# A minibinder for a SufBD core domain protein

The starting design is a 65-residue minibinder with two helices and a pair of strands. Its target is a SUF system FeS cluster assembly SufBD core domain-containing protein from Katanobacteria, possibly just one domain of it. All structures and outcomes here are model predictions, and experiments could show something different.

Target: MIKFEIGKGYEQEKIIIDRHEDILVIGKNGGSLDLEIILEKEGASANIYGIIIGKDAHSYNIKTTSSHMVPNTKSRVHIKGVFMDSSNMNFFGMINIGKIAQLSDAYLKNDNLMIGDNCKVNSSPQLEIKADDVKASHGVTISTIDNEHMYYLMSRGISDKKSRDLLVTGFINDIFQKFPDIKL

Starting design: FEKLLIKLIQIAFEPSIDYNYATYDSKGKLKEKKGEDGKSKFDPELFKEYLKFIADVIDLYDALN

Predicted complex (target, then binder):
Amino acid sequence: MIKFEIGKGYEQEKIIIDRHEDILVIGKNGGSLDLEIILEKEGASANIYGIIIGKDAHSYNIKTTSSHMVPNTKSRVHIKGVFMDSSNMNFFGMINIGKIAQLSDAYLKNDNLMIGDNCKVNSSPQLEIKADDVKASHGVTISTIDNEHMYYLMSRGISDKKSRDLLVTGFINDIFQKFPDIKL
Amino acid sequence: FEKLLIKLIQIAFEPSIDYNYATYDSKGKLKEKKGEDGKSKFDPELFKEYLKFIADVIDLYDALN
């Protein structure tokens, strides 16, 4: 498994996938990352998981590229973002499937949780497909939490801060279950 | 008890989001989709009902402890 923390000297990264790789991207304090995975051996697979937390005025610019260069490769990108206060993210997700890369199977998913009215997410999935016997799919989610949602927790004596922490953790818990050693 | 609350909230998100997708062929034409252009829909009213249930669970836990 390879880990990147955004804003810690990892602004442009390119990874050649030999057989299998799980890649974890953590964002806590804003910043940018341009990450490409290159699948150039038949049967290779890779997963990118992202946990991006925006608070205060954090600003993220994140690009992922899944490049399928040979037949019978698989990629999954699952970026979960949680944004509050005045934070924002621009996400650009590219699936690139080369001319000989038949039987490629690529999926890109960006799930976003917005807490409050002052945060912003732009998600731009993009496809460049040159082979015809392939699967290339994407999905984007924007979920918005309002004050009425927050009040159900806070009316039971849970502080505003703890209520946000519970919502954030509940939203990203599926990734935590895959990688129990993650610290945010 | 905090771990239970985290799990209940995770469970509340899953049915409240109608996950969609879009699949494209080599010519960029839409091959298969669920929903509009792969955009998922969040149901804030359904999520609110799960939060009401979670609030009831908190009340029961407090009454028992």

Residues named below with numbers above 100 are the target's, and the rest are the binder's. Helix 1 of the binder lies along the target helix bearing Leu166, Gly170 and Asn173. Strand 1 and a later loop hydrogen-bond to the target's backbone at Ala136, His138 and Val140. Helix 2 covers the target helix running from Glu148 to Arg156.

Each candidate is compared with the template, the best design so far.

## The helices and the strand edge

Does Q10N/A55Y clear the bar of binding at least as well as the template?

Prediction: No, it falls short. In the template, Gln10 rests against Gly170 and hydrogen-bonds to Asn173, while Ala55 sits against Arg156. The candidate cannot be placed reliably, so its contacts are unknown. Asparagine may be too short for that bond, or tyrosine too bulky beside Arg156.

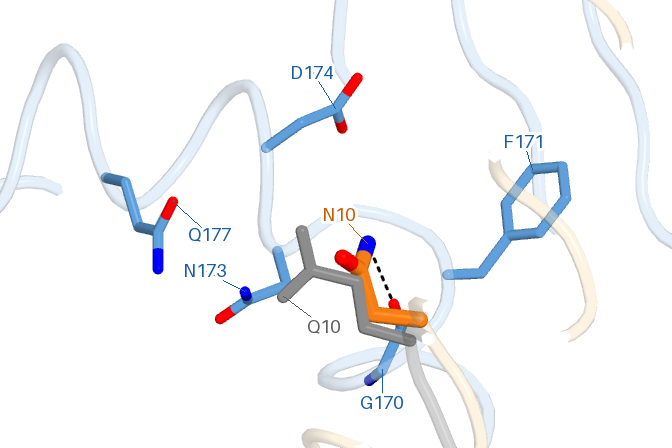
Q10N near the target's Gly170, Asn173 and Asp174, with the old side chain gray, the new one orange and target residues blue. Here and below, any dashes link polar atoms that lie close in one sampled model; the text follows the consensus of the predictions, so the two can differ.

Is I6Y/K48M affinity-enhancing, affinity-reducing or neutral?

Prediction: Neutral, and the template stays. Tyr6 keeps isoleucine's contacts with Leu166 and Thr169 but loses Asn173. Met48 gives up the salt bridge to Glu148, yet still lies against it and Tyr152, and also reaches His149. Elsewhere, Glu2 loses its salt bridge to Lys162 and Ser16 gains a hydrogen bond to Ser143. Gains and losses may cancel.

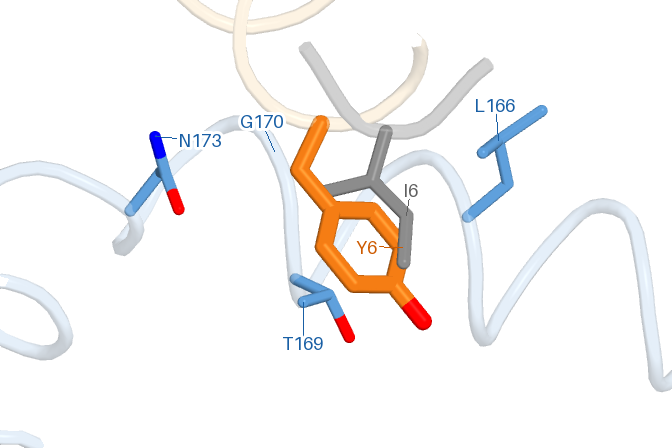
I6Y beside the target's Leu166, Thr169, Gly170 and Asn173.

Does Q10L/Y24L lose affinity for the target?

Prediction: Yes, a great deal. No dependable pose emerges. Leucine cannot reproduce Gln10's side-chain hydrogen bond to Asn173, and it lacks the flat ring that Tyr24 lays against Leu127 and His138. Either loss could be responsible.

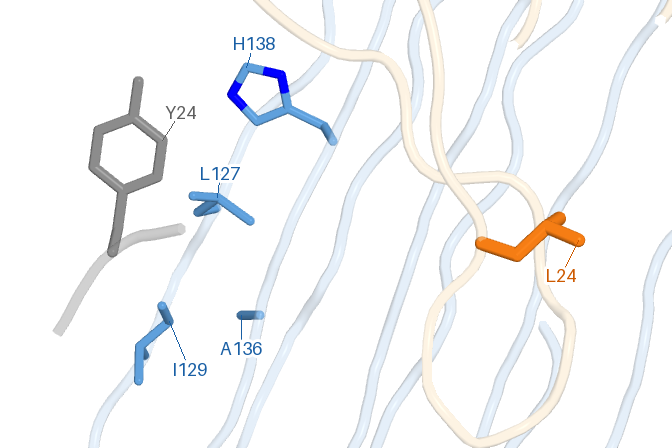
Y24L, overlaid on the earlier design's pose, with the target's Leu127, Ile129, Ala136 and His138.

If N20V/A55W is introduced, is binding expected to drop?

Prediction: Yes, it drops. Loop residue Asn20 only grazes Tyr107, His138 and Gly139, and Ala55 meets Arg156. The new pose is too uncertain to read. Tryptophan may crowd Arg156, as tyrosine might have, or branched valine may strain the loop.

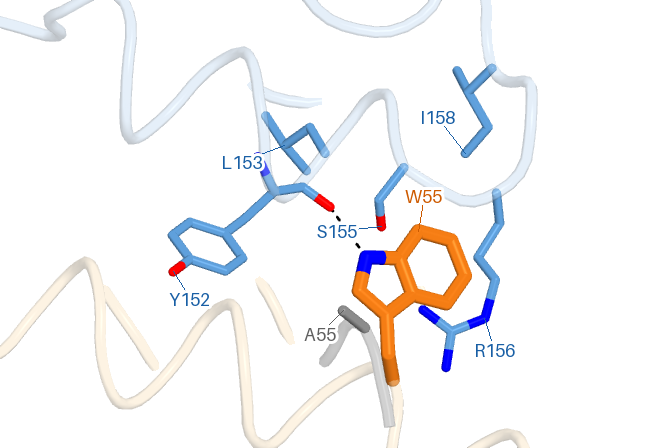
A55W among the target's Tyr152, Leu153, Arg156 and Ile158.

## Helix 1 and the loops

Does I9V/Y19I damage binding?

Prediction: It does; binding suffers. Val9 touches Leu166, Leu167 and Gly170 just as isoleucine does, but with one carbon fewer it may fill the space less well. Ile19 loses tyrosine's contact with Lys109 and finds no lasting replacement. The salt bridge from Glu2 to Lys162 also disappears.

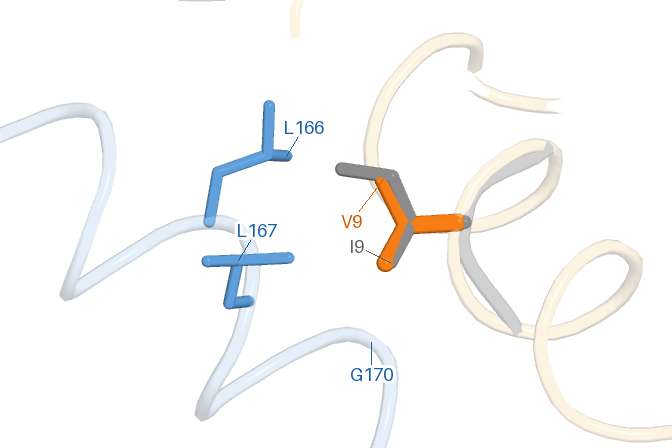
I9V against the target's Leu166, Leu167 and Gly170.

What does N20G/S40G do to binding?

Prediction: Improvement. Gly20, like asparagine, only brushes the target. Gly40 keeps the backbone hydrogen bond to Val140 but loses serine's hydrogen bond and packing with Thr141. These contacts do not explain the gain, though glycine may let the loops bend with less strain. Both swaps enter the template.

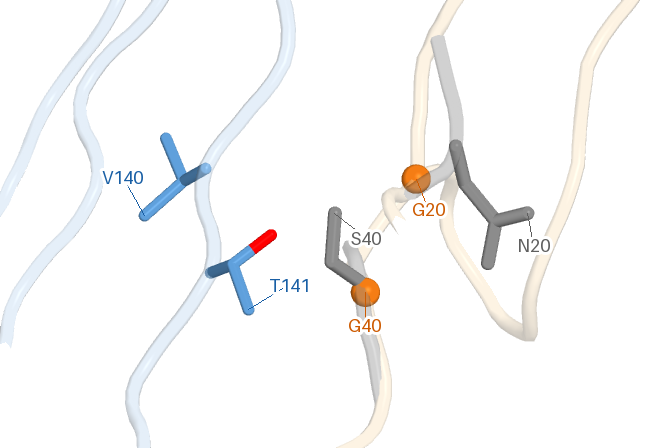
S40G and N20G with the target's Val140 and Thr141.

## The helical face

Does F13L/L51Q at least match the template's binding?

Prediction: No, it falls far short. Phe13 on helix 1 nestles among Leu113, Gly170 and Phe171, and Leu51 on helix 2 lies against His149 and Tyr152. The candidate has no trustworthy pose. Shrinking one hydrophobic side chain and making the other polar plausibly undermines this face, but the two effects cannot be separated.

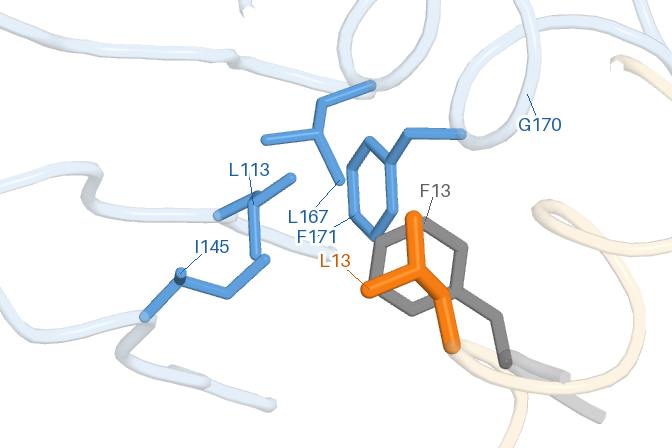
F13L among the target's Leu113, Ile145, Leu167, Gly170 and Phe171.

Would you class E2P/I58F as affinity-enhancing, affinity-reducing or neutral?

Prediction: Affinity-reducing. Proline at the start of helix 1 removes Glu2's salt bridge to Lys162. Phe58 touches Ile158 instead of Arg156, and Leu51 loses Tyr152. Phe1 picks up Lys162, Asp165 and Leu166, apparently without making up the difference.

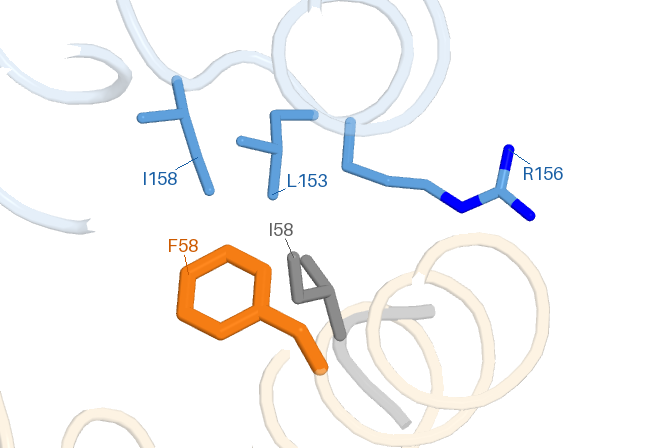
I58F near the target's Leu153, Arg156 and Ile158.

Does I9R/I54A give up affinity?

Prediction: Yes, the loss is large. Ile9 sits against Leu166, Leu167 and Gly170, whereas Ile54 only skims Leu153. With no reliable pose, the cause is an inference: arginine brings a long, charged chain to a nonpolar patch, and alanine may weaken the binder's own packing.

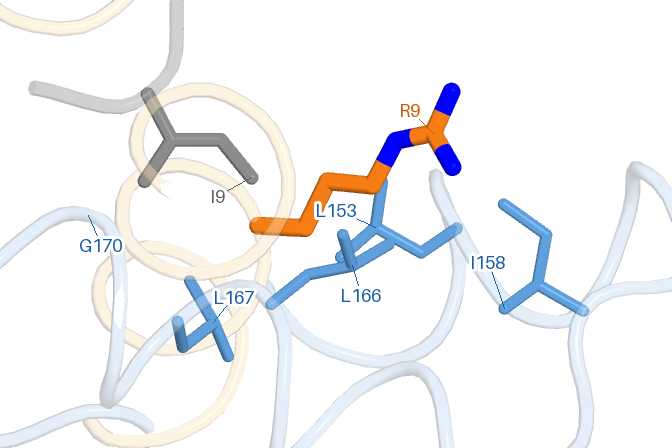
I9R, overlaid on the earlier design's pose, with the target's Leu153, Leu166, Leu167 and Gly170.

Suppose Y19S/I58W is introduced. Should binding drop?

Prediction: Yes, it falls. Tyr19 lies against Lys109 and Asp111, but the short serine scarcely reaches Lys109 and Thr141. Trp58 keeps the contact with Arg156, hydrogen-bonds to its backbone and adds Ile158. Either the loss at position 19 outweighs these additions, or the large ring has a cost the contacts do not show.

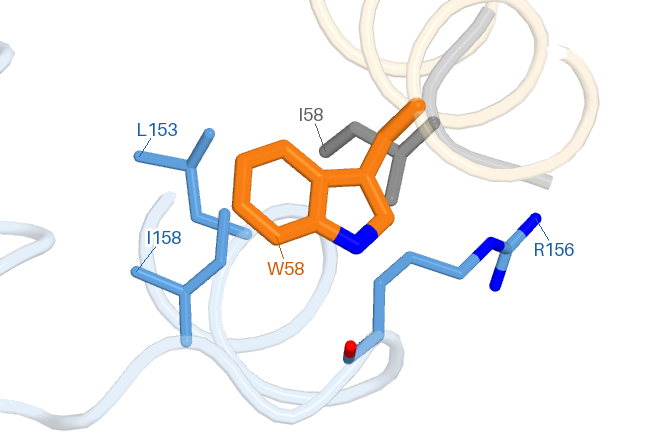
I58W beside the target's Leu153, Arg156 and Ile158.

Does P44V/I58A harm binding?

Prediction: It does, severely. Val44 touches His149 but lacks the backbone hydrogen bond that Pro44 makes to it, and Ala58 no longer reaches Arg156. Phe47 also loses His149, and Lys48 loses its packing with Glu148. Despite new contacts elsewhere, including a backbone hydrogen bond from Ala55 to Arg156, helix 2 seems less well seated.

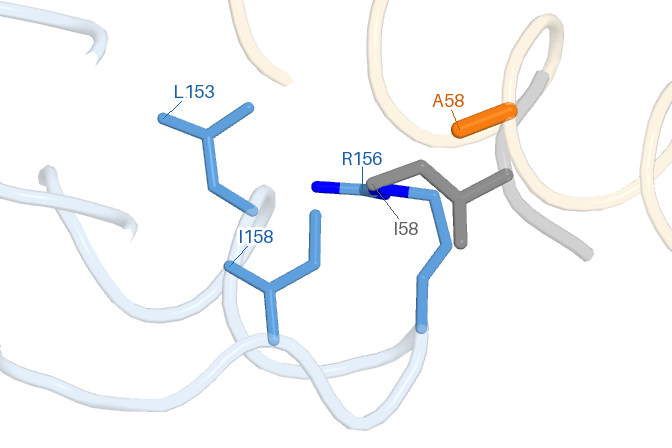
I58A with the target's Leu153, Arg156 and Ile158.

## Around the target's Lys109 and Tyr152

Which verdict describes the binding consequence of P15K/Y19E?

Prediction: Improvement. Glu19 replaces tyrosine's packing against Lys109 and Asp111 with a salt bridge to Lys109, a charge pairing that neither isoleucine nor serine can offer. Position 15 has no lasting target contact before or after, but removing proline may steady helix 1, where Ile6 gains Asn173 and Phe13 gains Leu167. Either swap could be helping, and both join the template.

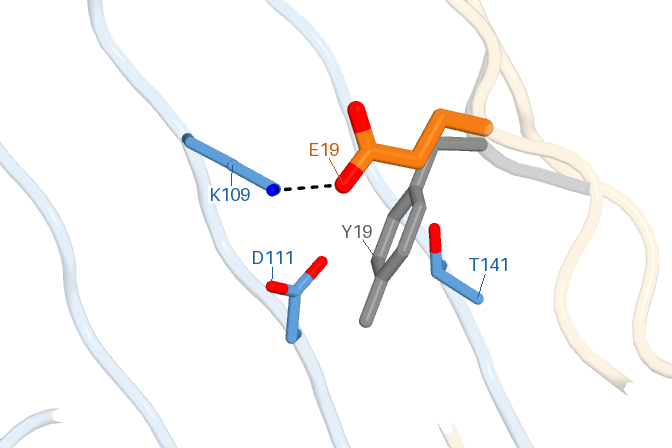
Y19E near the target's Lys109, Asp111 and Thr141.

Does K48P/L51N bind at least as well as the template?

Prediction: No, it misses by a wide margin. Lys48 and Leu51 both cover His149 and Tyr152, and Lys48 also pairs with Glu148. The candidate's placement is unresolved. Since methionine is tolerated at position 48 in an earlier pair, the lost charge is a less likely cause than proline distorting helix 2 or polar asparagine replacing leucine.

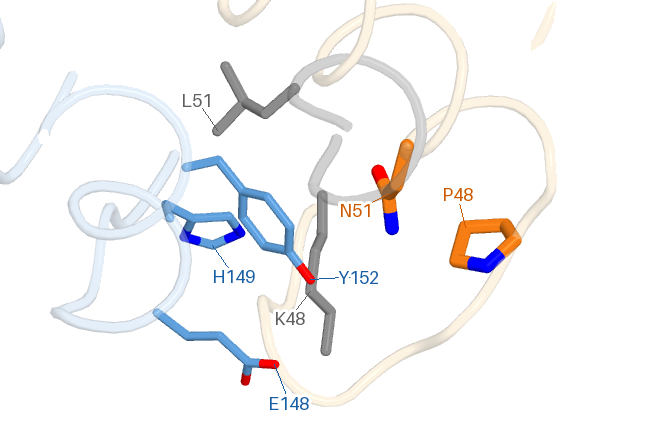
K48P and L51N, overlaid on the earlier design's pose, with the target's Glu148, His149 and Tyr152.

## The binder's strands

Is Y24F/G28P best called affinity-enhancing, affinity-reducing or neutral?

Prediction: Affinity-reducing. Phe24 keeps the backbone hydrogen bond to Ala136, but its ring meets Ile129 and Val134 instead of Leu127 and His138. Pro28 loses glycine's faint contact with Ile129, and Glu19 ends up near the like-charged Asp111. The missing hydroxyl could shift the ring, or proline could distort the turn between the strands.

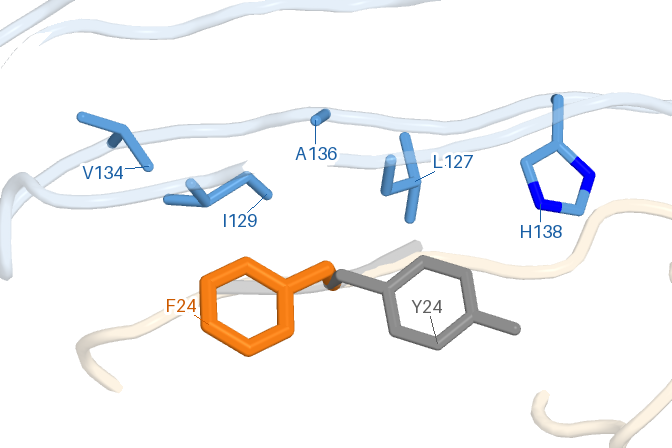
Y24F among the target's Leu127, Ile129, Val134, Ala136 and His138.

Does A22S/K39R cost any affinity?

Prediction: No, affinity is about the same, and the template is unchanged. Ser22 keeps alanine's hydrogen bond to His138, which runs backbone to backbone and needs no particular side chain. Arg39 brushes Val140, as lysine does, along with Ser123 and Ile142. Ser26 and Lys27 gain bonds to Asp132, while Asp59 loses packing with Arg156.

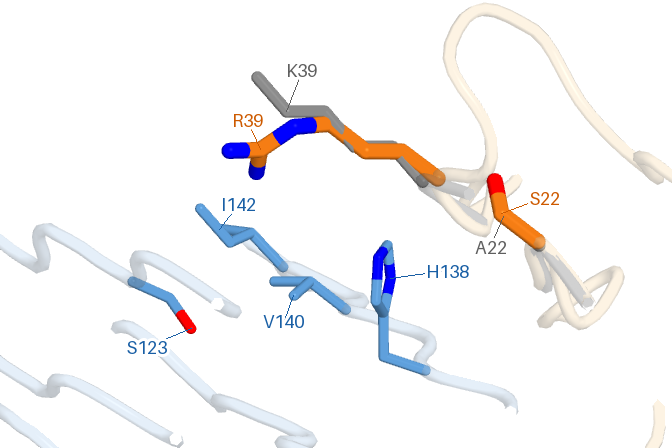
A22S and K39R with the target's Ser123, His138, Val140 and Ile142.

With I11K/K33S in place, is binding expected to drop?

Prediction: No, it rises. Neither position 11 on helix 1 nor position 33 on strand 2 holds a contact with the target, before or after. Ser26 gains a backbone hydrogen bond to Asp132, but so it does in the neutral A22S/K39R, leaving the gain largely unexplained. An effect on the binder's own fold is possible. Both swaps are carried forward.

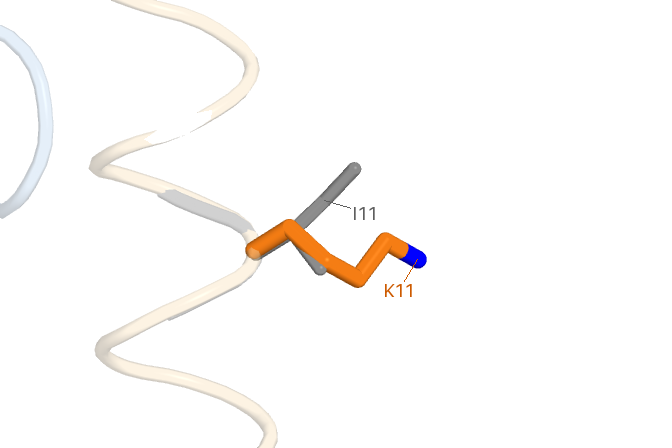
I11K, with no target residue close enough to be drawn.

## Helix 2 at the target's Arg156

Is A55L/D59E damaging to binding?

Prediction: It is; binding weakens. Leu55 adds a contact with Tyr152 and a backbone hydrogen bond to Arg156. Glu59 keeps aspartate's salt bridge to Arg156 but not its packing, and Asp56 forms another bridge there. Farther away, Glu2 loses Leu166, Ile9 loses Leu167 and Lys48 loses packing with Glu148. The larger side chains may nudge the helices out of place.

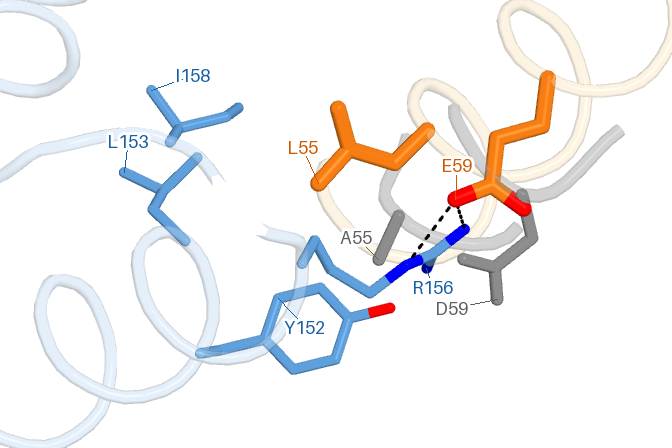
A55L and D59E beside the target's Tyr152, Leu153, Arg156 and Ile158.

## The whole interface

The best design carries I11K/P15K/Y19E/N20G/K33S/S40G. It is predicted to bind far better than the starting design, with a confidently modelled interface.

Final design: FEKLLIKLIQKAFEKSIDEGYATYDSKGKLKESKGEDGKGKFDPELFKEYLKFIADVIDLYDALN

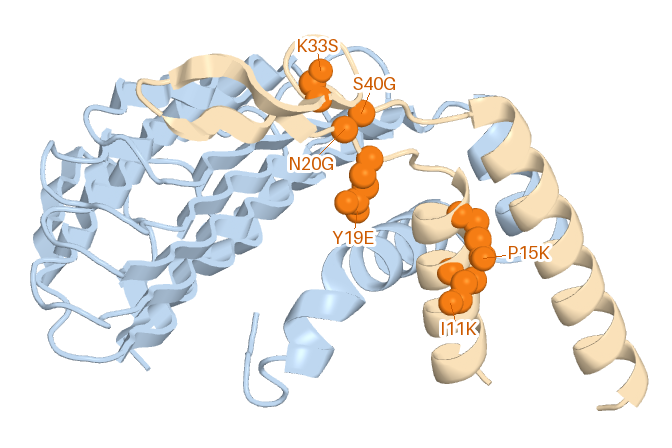
The final complex, with the target pale blue, the binder pale orange and the side chains that differ from the start as orange spheres.

Every swap comes in a pair, so preferences at single positions are inferences. The predictions favor keeping the helical face intact. On helix 1, that means a full-sized hydrophobic Ile9 against Leu166 and Leu167, an aromatic Phe13 by Leu113 and Phe171, and Gln10 reaching Asn173, with Glu2 paired to Lys162. On helix 2, it means Pro44 at His149, nonpolar Phe47 and Leu51, a long side chain at position 48, and a small Ala55, a medium Ile58 and an acidic Asp59 around Arg156.

Along the strand edge, the predictions favor backbone hydrogen bonds from positions 22, 24, 26, 38 and 40, with tyrosine kept at 24. They also favor an acid at 19 facing Lys109, glycines at 20 and 40, and polar residues off the interface at 11, 15 and 33.

They argue against charge at position 9, polar residues at 51, a smaller side chain at 13, added bulk at 55, aromatics or alanine at 58, and new prolines at 2, 28 or 48.